# Antibody Fv substitutions against a KTSC domain-containing protein

The target was a KTSC domain-containing protein from Eubacteriales, and the sequence used may be a single domain of it.

Target sequence: MNRQPVNSEKIKSVGYDIDARILEVELSSDLVYQYTDVPDLVYQGLLYSPVKDNYYESMFENGPYKRIRIQ

Starting Fv: VH: EVQLVESGGGVVQPGRSLRLSCAASGFTFSDYIMHWVRQAPGKGPEWVAVIMGDLGLSHSADSVKGRFTISRDNSFNTLYLQMNSLGPEDTAVYYCARQKLPDRDSDDEESSDFWGQGTLVTVSS VL: QSVLTQPPSVSGAPGQRVTISCTGSSSNIGAGGAVHWYQQLPGRAPKLLIFDNSRRPSGVPDRFSGSKSGTSASLAITGLQTEDEAYYYCQSEDKSLKAYVFGGGTKVTVL

Predicted complex (target, then binder):
């Protein structure tokens, strides 16, 4: 999945497949996760939030989306 | 056509409150992140607040934190800004703005950001 | 002071090239924050001119171009036209301030 860099301490890059509704996150630790059934608006929130680390913690680390480690 | 129409501005005394509204039409309002941005006379824009969705996930600039609250009603396609404890430093045109959809190869007008024409708030004795 | 620094004015004759600098810091542009540019015509709301450093929305002529390097960004206008007379603002996000941040604006005057 193509990813774009983001301005964050915790996150290096983010990608989203709108048709599959899969969010892919590369962390600063080089771990890569995919999250399934993620709405487009939730992806937009991660991409555009001025508090991306807090958003990621709330919506994904502590959130309802299933996570798959792919790297 | 995309439209954003702000209302609720006016002249108020310091310490008073105002509630701004922004009526949205011409797009699926619930699909977009929305902002309030203000511009004092003769100055550049200043971002005020953002709201991500129905869950009330929102964030405000430090200059207004605790005084201003952004909210939305997707049933009525309306964005709100509740402004409390207003001071002269809050005098500005307040714009409602729609966040551009993320698109790596498209510059579609339907996905572009959009700003209303604004509503003036003047805080004066 | 604005978080992003722009010159207050630049000028050029029709057909010339002008550039507008946008100087940020390690917490915004230097941390990888994307730079966007807005054009504000007199009496109008700002309108997106360049997004994601160098991309143009539909309807923006290719004589407008953006670039980013280090902690700074630049907007270039080639083939300057009288309708380009406006205020121009850069915008990014700042991870330290946890905010979107704008420049103070540059007035472009067409001579």
């Amino acid at each position: 999945m193509n990813r774009q860099p983001v301005n964050s301490e915790k996150i290096k890059s983010v990608g989203y497949d709108i048709d599959a509704r899969i969010l892919e996150v590369e962390l600063s630790s080089d771990l890569v996760y995919q999250y399934t059934d993620v709405p487009d608006l939730v992806y937009q929130g991660l991409l555009y939030s001025p508090v991306k680390d807090n958003y990621y913690e709330s919506m994904f680390e502590n959130g309802p989306y299933k996570r798959i480690r792919i790297q | 056509e995309v439209q954003l129409v702000e209302s609720g501005g006016g002249v108020v005394q310091p310490g008073r409150s105002l509630r701004l509204s922004c009526a949205a039409s011409g797009f699926t309002f619930s699909d977009y992140i929305m902002h309030w941005v203000r511009q004092a006379p003769g100055k550049g824009p200043e971002w005020v607040a953002v709201i991500m969705g129905d869950l009330g996930l929102s964030h405000s600039a430090d200059s207004v934190k605790g005084r201003f609250t952004i909210s939305r009603d997707n049933s009525f396609n309306t964005l709100y800004l509740q402004m409390n404890s207003l001071g002269p430093e809050d005098t500005a045109v307040y714009y409602c703005a729609r966040q551009k959809l993320p698109d790596r190869d498209s510059d579609d007008e339907e996905s572009s950001d959009f700003w209303g024409q604004g509503t003036l708030v003047t805080v004066s004795s | 002071q604005s978080v992003l620094t722009q010159p207050p004015s630049v000028s050029g004759a029709p057909g010339q090239r002008v550039t507008i600098s946008c100087t940020g810091s390690s917490s915004n542009i230097g941390a990888g924050g994307a730079v966007h540019w807005y054009q504000q015509l007199p009496g109008r709301a700002p309108k997106l001119l360049i997004f994601d450093n160098s991309r143009r929305p539909s309807g923006v002529p290719d004589r407008f171009s953006g670039s980013k390097s280090g902690t700074s960004a630049s907007l270039a206008i080639t083939g300057l036209q009288t309708e380009d007379e406006a205020y121009y603002y850069c915008q990014s996000e700042d991870k330290s301030l946890k905010a979107y941040v704008f420049g103070g604006g540059t007035k472009v005057t067409v001579l």

The site centered on the helical target residues Q44, Y48 and Y55, together with the S49–V51 loop and the loop around N7. Binder residues are labeled heavy-chain or light-chain and numbered sequentially along each chain; residues without a chain label are the target's. All structures and binding outcomes here were predicted, and none was measured.

## Heavy-chain L101A/P102I and light-chain A31M

Heavy-chain P102 packed against Y43, Q44, L47 and Y48. Heavy-chain L101 grazed Q44 and Y48, and light-chain A31 grazed N7. Computed binding went down relative to the starting design. The isoleucine hydrogen-bonded to Q44 through its backbone and kept L47 and Y48 but lost Y43, while the other new residues made only faint contact. Proline's rigid ring may have suited this patch better.

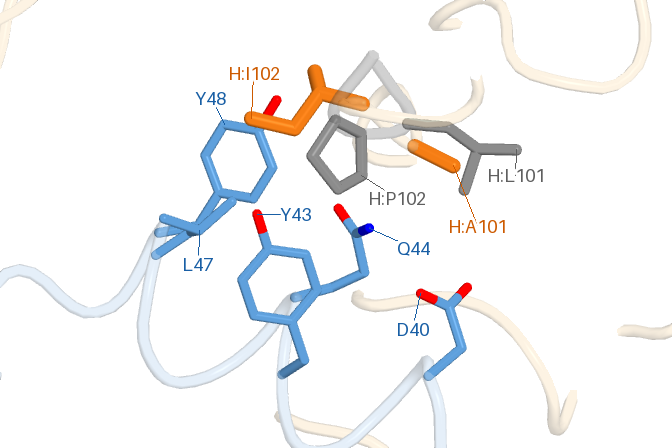
Heavy-chain P102I/L101A beside target D40, Y43, Q44, L47 and Y48, with old side chains gray, new ones orange and target residues blue. Here and below, any dashes link polar atoms that lie close in one sampled model; the text goes by what most predictions agree on, which may be fewer bonds.

## Heavy-chain S30I/H59Y and light-chain A99W

Heavy-chain H59 rested on P50 and V51, while heavy-chain S30 brushed L41 and light-chain A99 brushed P50. The trial was predicted to diminish binding sharply. No reliable pose emerged, though larger rings on both chains might have crowded P50.

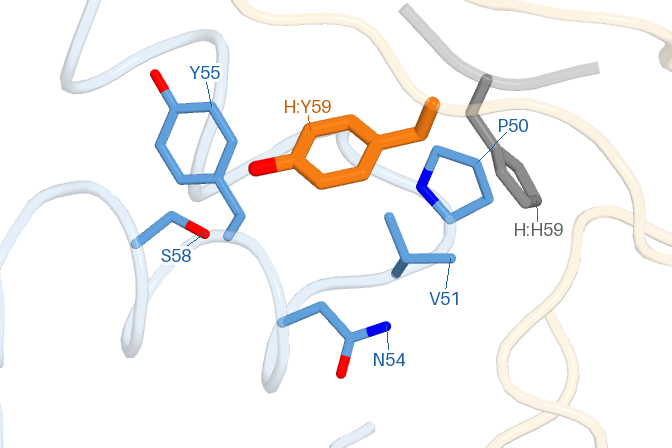
Heavy-chain H59Y near target P50, V51, N54, Y55 and S58.

## Heavy-chain K100M and light-chain K98W/Y100V

Heavy-chain K100 hydrogen-bonded to Y48 through its backbone, and light-chain K98 lay against V51. Light-chain Y100 packed on P50 and hydrogen-bonded to the Y48 backbone. This variant badly underperformed in silico and could not be placed with confidence. Valine lacks tyrosine's hydroxyl and reach, which may have contributed.

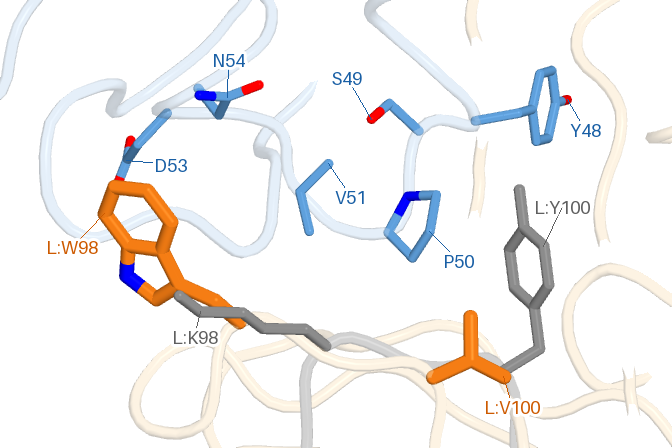
Light-chain K98W/Y100V near target Y48–V51, D53 and N54.

## Heavy-chain Q99E and light-chain G33Y/K98I

Heavy-chain Q99 packed against Y48, light-chain G33 skimmed N7, and light-chain K98 met V51. Computed binding fell steeply, and the Fv adopted a different pose. The tyrosine contacted I18 and hydrogen-bonded to D40, the isoleucine met Q44, and the glutamate only grazed P39. A charge beside Y48 or bulk beside N7 could have disfavored the original arrangement.

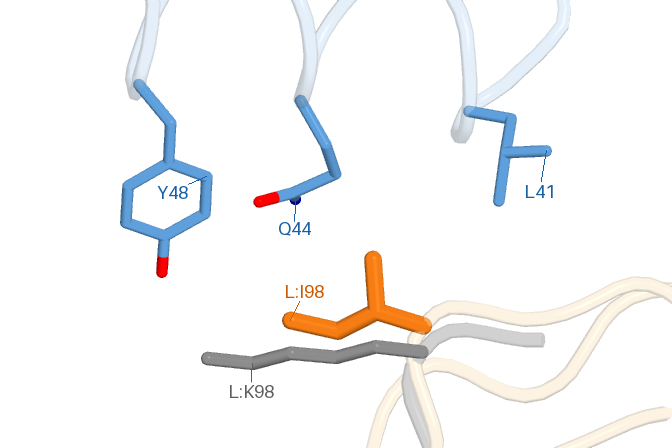
Light-chain K98I with target L41, Q44 and Y48, the old binder laid onto the new pose.

## Heavy-chain D31E/R104N and light-chain A31V

The backbone of heavy-chain D31 hydrogen-bonded to Q44, heavy-chain R104 had no steady contact, and light-chain A31 lightly touched N7. A large loss of binding was predicted, with no dependable pose. The old contacts did not explain it.

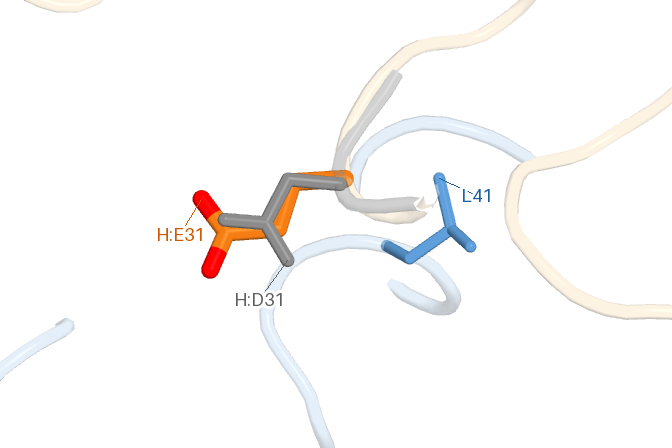
Heavy-chain D31E near target L41, the variant laid onto the earlier design's pose.

## Heavy-chain D31E/P102N and light-chain E93S

Heavy-chain D31 hydrogen-bonded to Q44, and heavy-chain P102 covered Y43, Q44, L47 and Y48. Light-chain E93 formed a salt bridge with K52 and a backbone hydrogen bond to N7. Computed binding dropped far below that of the current lead, and the pose was uncertain. Removing an acidic partner for K52 and putting a polar amide on a largely hydrophobic patch were both plausible costs.

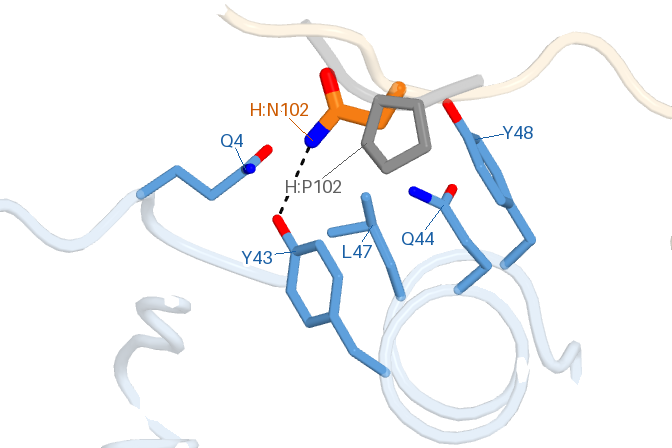
Heavy-chain P102N near target Q4, Y43, Q44, L47 and Y48.

## Heavy-chain G53S and light-chain Y100W

Heavy-chain G53 sat at the edge of L41, and light-chain Y100 engaged P50 and the Y48 backbone. The pair was predicted to diminish binding greatly. The serine still grazed L41, and the tryptophan kept P50 but lost the hydrogen bond. Heavy-chain Q99 bonded to the Y48 backbone instead, while heavy-chain I33 left Q44 and Y48, suggesting that the interface had shifted.

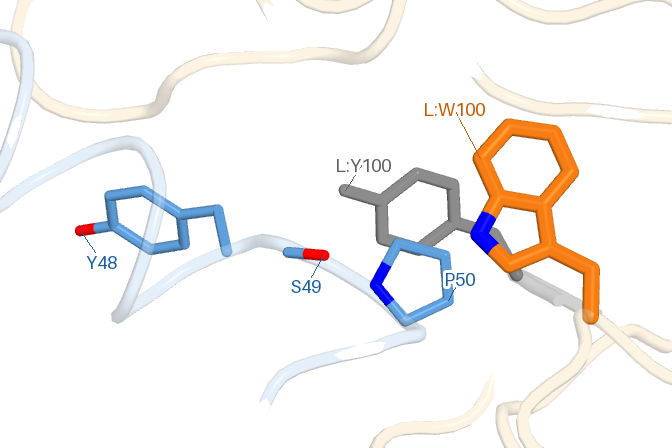
Light-chain Y100W beside target Y48, S49 and P50.

## Heavy-chain S30A/Y32L/M52Q

Heavy-chain S30 and Y32 both brushed L41, and heavy-chain M52 packed against G45, S49 and Y55. The variant underperformed in silico by a wide margin. The alanine and leucine made no steady contact, and the glutamine kept only Y55. Light-chain D52 gained a hydrogen bond to Y48, but heavy-chain I33 lost its packing. This part of the helix probably preferred a nonpolar partner.

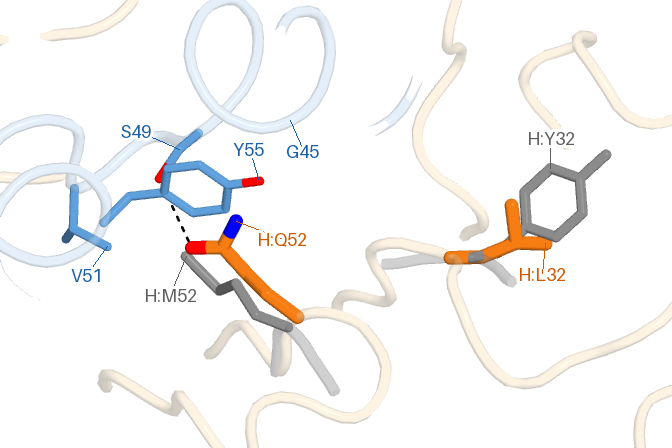
Heavy-chain M52Q/Y32L with target G45, S49, V51 and Y55, the old binder laid onto the new pose.

## Light-chain A31G/Y100N

Light-chain A31 was in faint contact with N7, while light-chain Y100 held P50 and the Y48 backbone. Computed binding went down. The glycine grazed V6 and N7, and the asparagine kept P50 without the hydrogen bond, probably being too short. Heavy-chain I33 and K100 also lost their contacts with Y48.

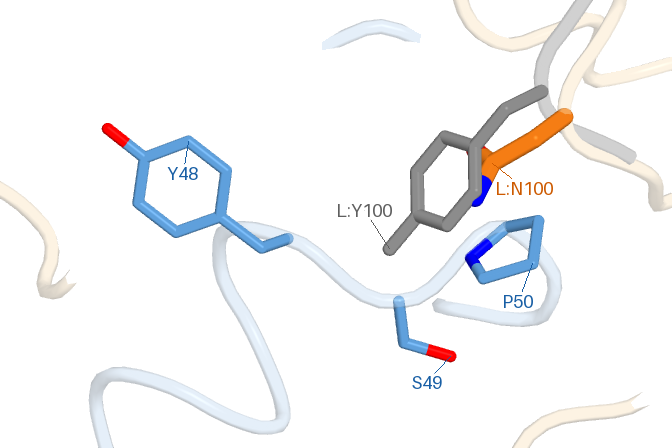
Light-chain Y100N beside target Y48, S49 and P50.

## Heavy-chain I33M and light-chain G33L/K95A

Heavy-chain I33 lay against Q44 and Y48, and light-chain G33 grazed N7. Light-chain K95 packed on N7 and formed a salt bridge with E9. These substitutions were predicted to diminish binding severely, and no convincing pose was found. Lost charge pairing, crowding near N7 or a more flexible partner for Y48 could each have mattered.

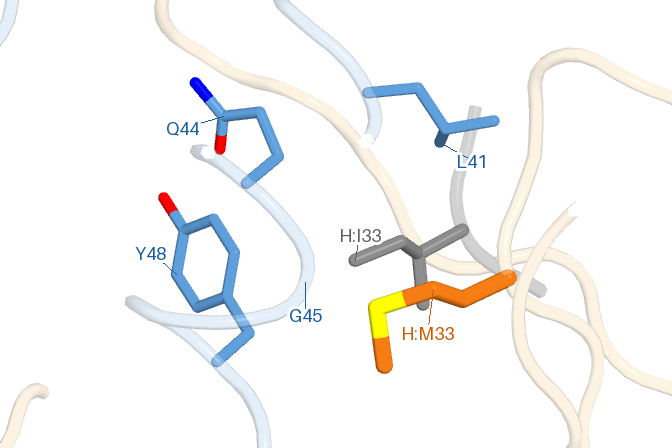
Heavy-chain I33M near target L41, Q44, G45 and Y48.

## Heavy-chain D31Y and light-chain G32T/G33A

Heavy-chain D31 made its backbone hydrogen bond to Q44, light-chain G32 had no steady partner, and light-chain G33 skimmed N7. This set underperformed the current lead in silico. The threonine packed on P5 and hydrogen-bonded to the V6 and N7 backbone, and the alanine packed on N7. However, the tyrosine only brushed L41 and Q44, and heavy-chain K100 lost its bond to Y48. Heavy-chain losses may have outweighed light-chain gains.

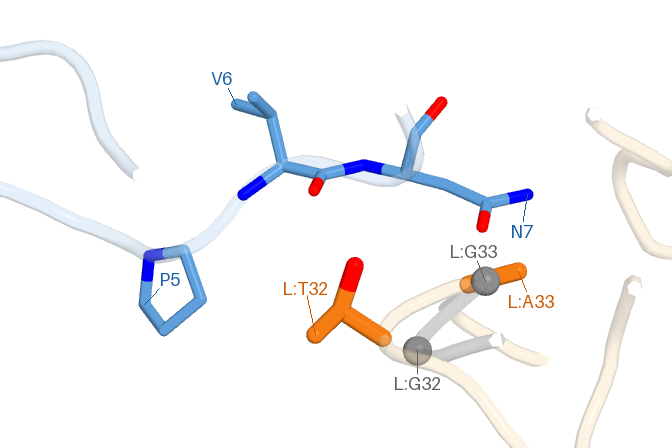
Light-chain G32T/G33A beside target P5, V6 and N7.

## Heavy-chain M52L/L101R and light-chain A31G

Heavy-chain M52 contacted G45, S49 and Y55. Heavy-chain L101 lightly touched Q44 and Y48, as light-chain A31 did N7. The combination was predicted to boost binding and became the current lead. The leucine kept S49 and Y55, the glycine grazed V6 and N7, and the arginine formed a salt bridge with D40. Turning a marginal contact into a charge pair was a plausible source of the gain, though it was not tested alone.

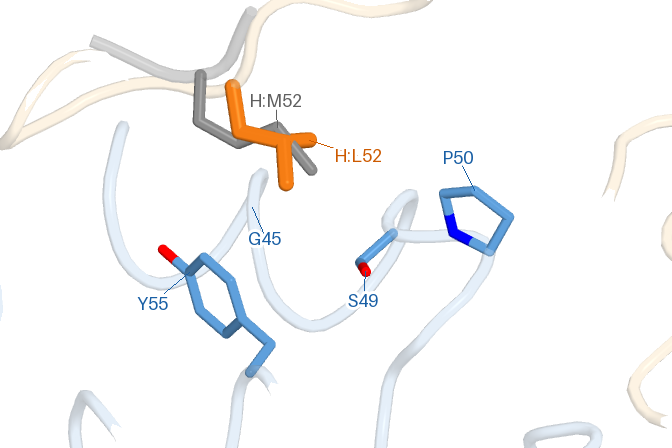
Heavy-chain M52L beside target G45, S49, P50 and Y55.

## Heavy-chain I33L/D54Y and light-chain K95R

Heavy-chain I33 packed on Q44 and Y48, and heavy-chain D54 brushed L41. Light-chain K95 ran along N7, S8 and E9, forming a salt bridge with E9. Computed binding was essentially unchanged, so the current lead stayed. The leucine kept its partners and, like the tyrosine, packed on L41. The arginine hydrogen-bonded to N7 but gave up the salt bridge, perhaps offsetting the added packing.

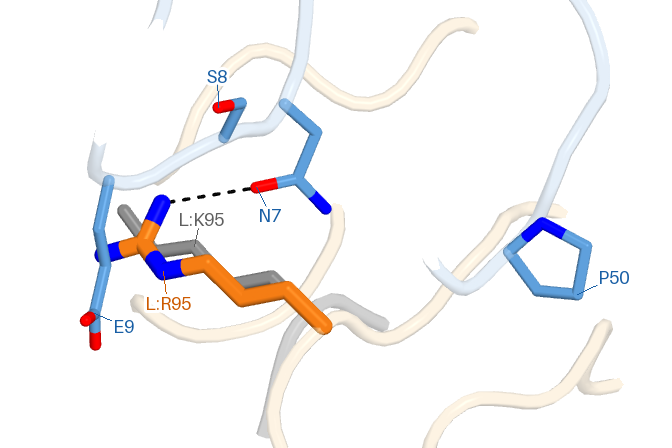
Light-chain K95R with target N7, S8, E9 and P50.

## Heavy-chain L52I/K100R

Heavy-chain L52 rested on S49 and Y55, and the backbone of heavy-chain K100 hydrogen-bonded to Y48. Computed binding went up, and both substitutions were carried forward. The isoleucine traded S49 for G45 while keeping Y55, and the arginine preserved the backbone bond. Isoleucine's branching may have fitted better against the helix at G45, where the target has no side chain.

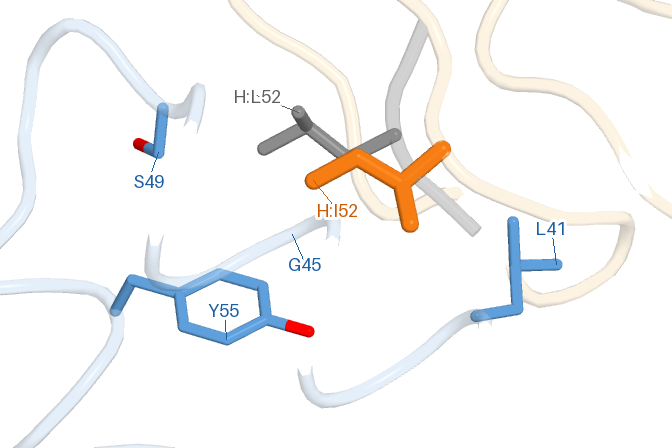
Heavy-chain L52I beside target L41, G45, S49 and Y55.

## Heavy-chain G53S and light-chain G31L/Y100W

Heavy-chain G53 grazed L41, light-chain G31 grazed V6 and N7, and light-chain Y100 held P50 and the Y48 backbone. The variant fell far short of the current lead in silico and had no trustworthy pose. Loss of the tyrosine hydroxyl was again a suspect, but light-chain Y100W was never separated from heavy-chain G53S.

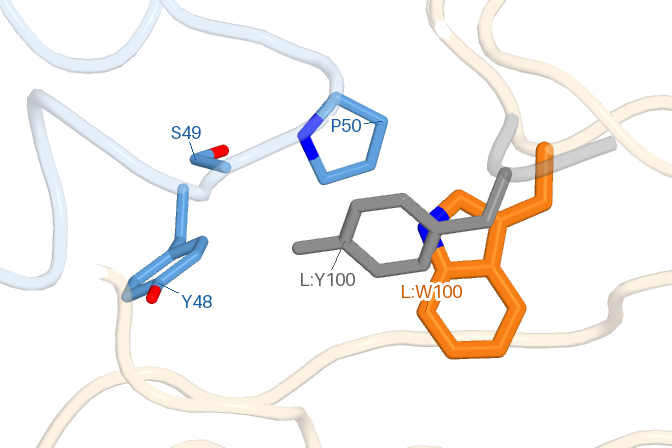
Light-chain Y100W near target Y48, S49 and P50.

## Heavy-chain L57M/Q99H and light-chain G32N

In the current lead, heavy-chain L57 packed on M59, heavy-chain Q99 packed on Y48, and light-chain G32 skimmed N7. The variant outperformed that design in silico and replaced it. The methionine reached both Y55 and M59, the histidine stayed on Y48, and the asparagine packed on P5 and V6. Heavy-chain R101 gained Q44, while heavy-chain H59 left P50 and heavy-chain R100 lost its backbone bond to Y48. Broader packing at both ends of the site probably outweighed those losses.

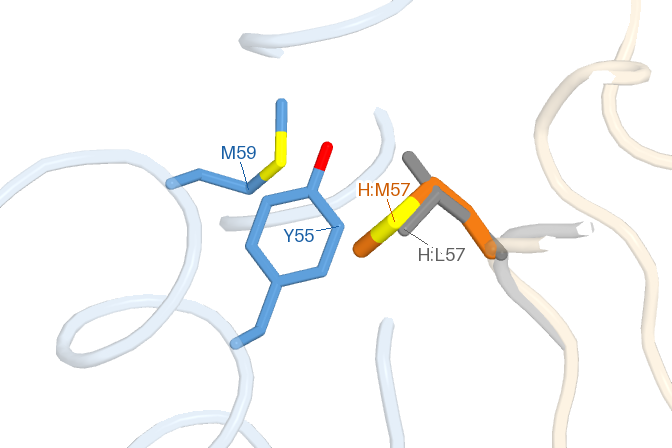
Heavy-chain L57M beside target Y55 and M59.

## Heavy-chain D103S and light-chain A99G

Heavy-chain D103 brushed Q4, and light-chain A99 brushed P50. Predicted binding held about level, and neither substitution was kept. The serine made no steady contact, the glycine still grazed P50, and heavy-chain V50 packed on P50. Both original side chains were probably peripheral.

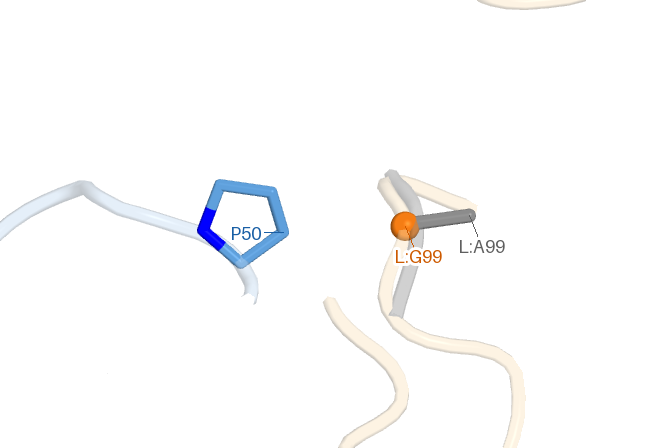
Light-chain A99G beside target P50.

## The resulting design

The best design carried heavy-chain M52I/L57M/Q99H/K100R/L101R and light-chain A31G/G32N. It far outperformed the starting Fv in silico, and its interface was predicted with confidence. In that model, heavy-chain R104 made the salt bridge with D40, heavy-chain R101 packed on Q44, and heavy-chain R100 hydrogen-bonded to Y48.

Final Fv: VH: EVQLVESGGGVVQPGRSLRLSCAASGFTFSDYIMHWVRQAPGKGPEWVAVIIGDLGMSHSADSVKGRFTISRDNSFNTLYLQMNSLGPEDTAVYYCARHRRPDRDSDDEESSDFWGQGTLVTVSS VL: QSVLTQPPSVSGAPGQRVTISCTGSSSNIGGNGAVHWYQQLPGRAPKLLIFDNSRRPSGVPDRFSGSKSGTSASLAITGLQTEDEAYYYCQSEDKSLKAYVFGGGTKVTVL

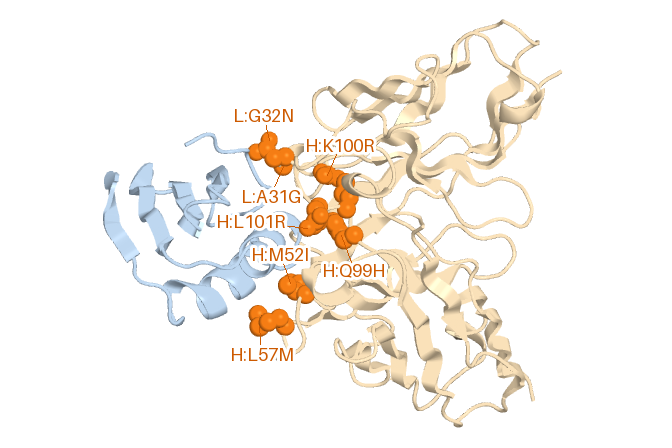
The whole final complex, with the target pale blue, the binder pale orange and side chains that differ from the start shown as orange spheres.

## What this target wants from a binder

The predictions favored close packing around target Y48 and Q44, supplied by heavy-chain P102, an aliphatic residue at heavy-chain 33 and a neutral one such as histidine at heavy-chain 99. Near Y55 and M59 they favored nonpolar side chains, with isoleucine at heavy-chain 52 and methionine at heavy-chain 57. Light-chain Y100 combined packing on P50 with a hydrogen bond to the Y48 backbone, and every variant replacing it lost computed binding.

At the edges, the favored designs offered heavy-chain arginine near D40, light-chain E93 opposite K52, light-chain K95 along N7–E9, and light-chain N32 against P5 and V6.

The predictions argued against replacing heavy-chain P102 or light-chain Y100, placing a polar residue at heavy-chain 52, and adding bulk at light-chain 31 or 33 beside N7. Because every trial combined substitutions, these preferences for individual positions remain inferences.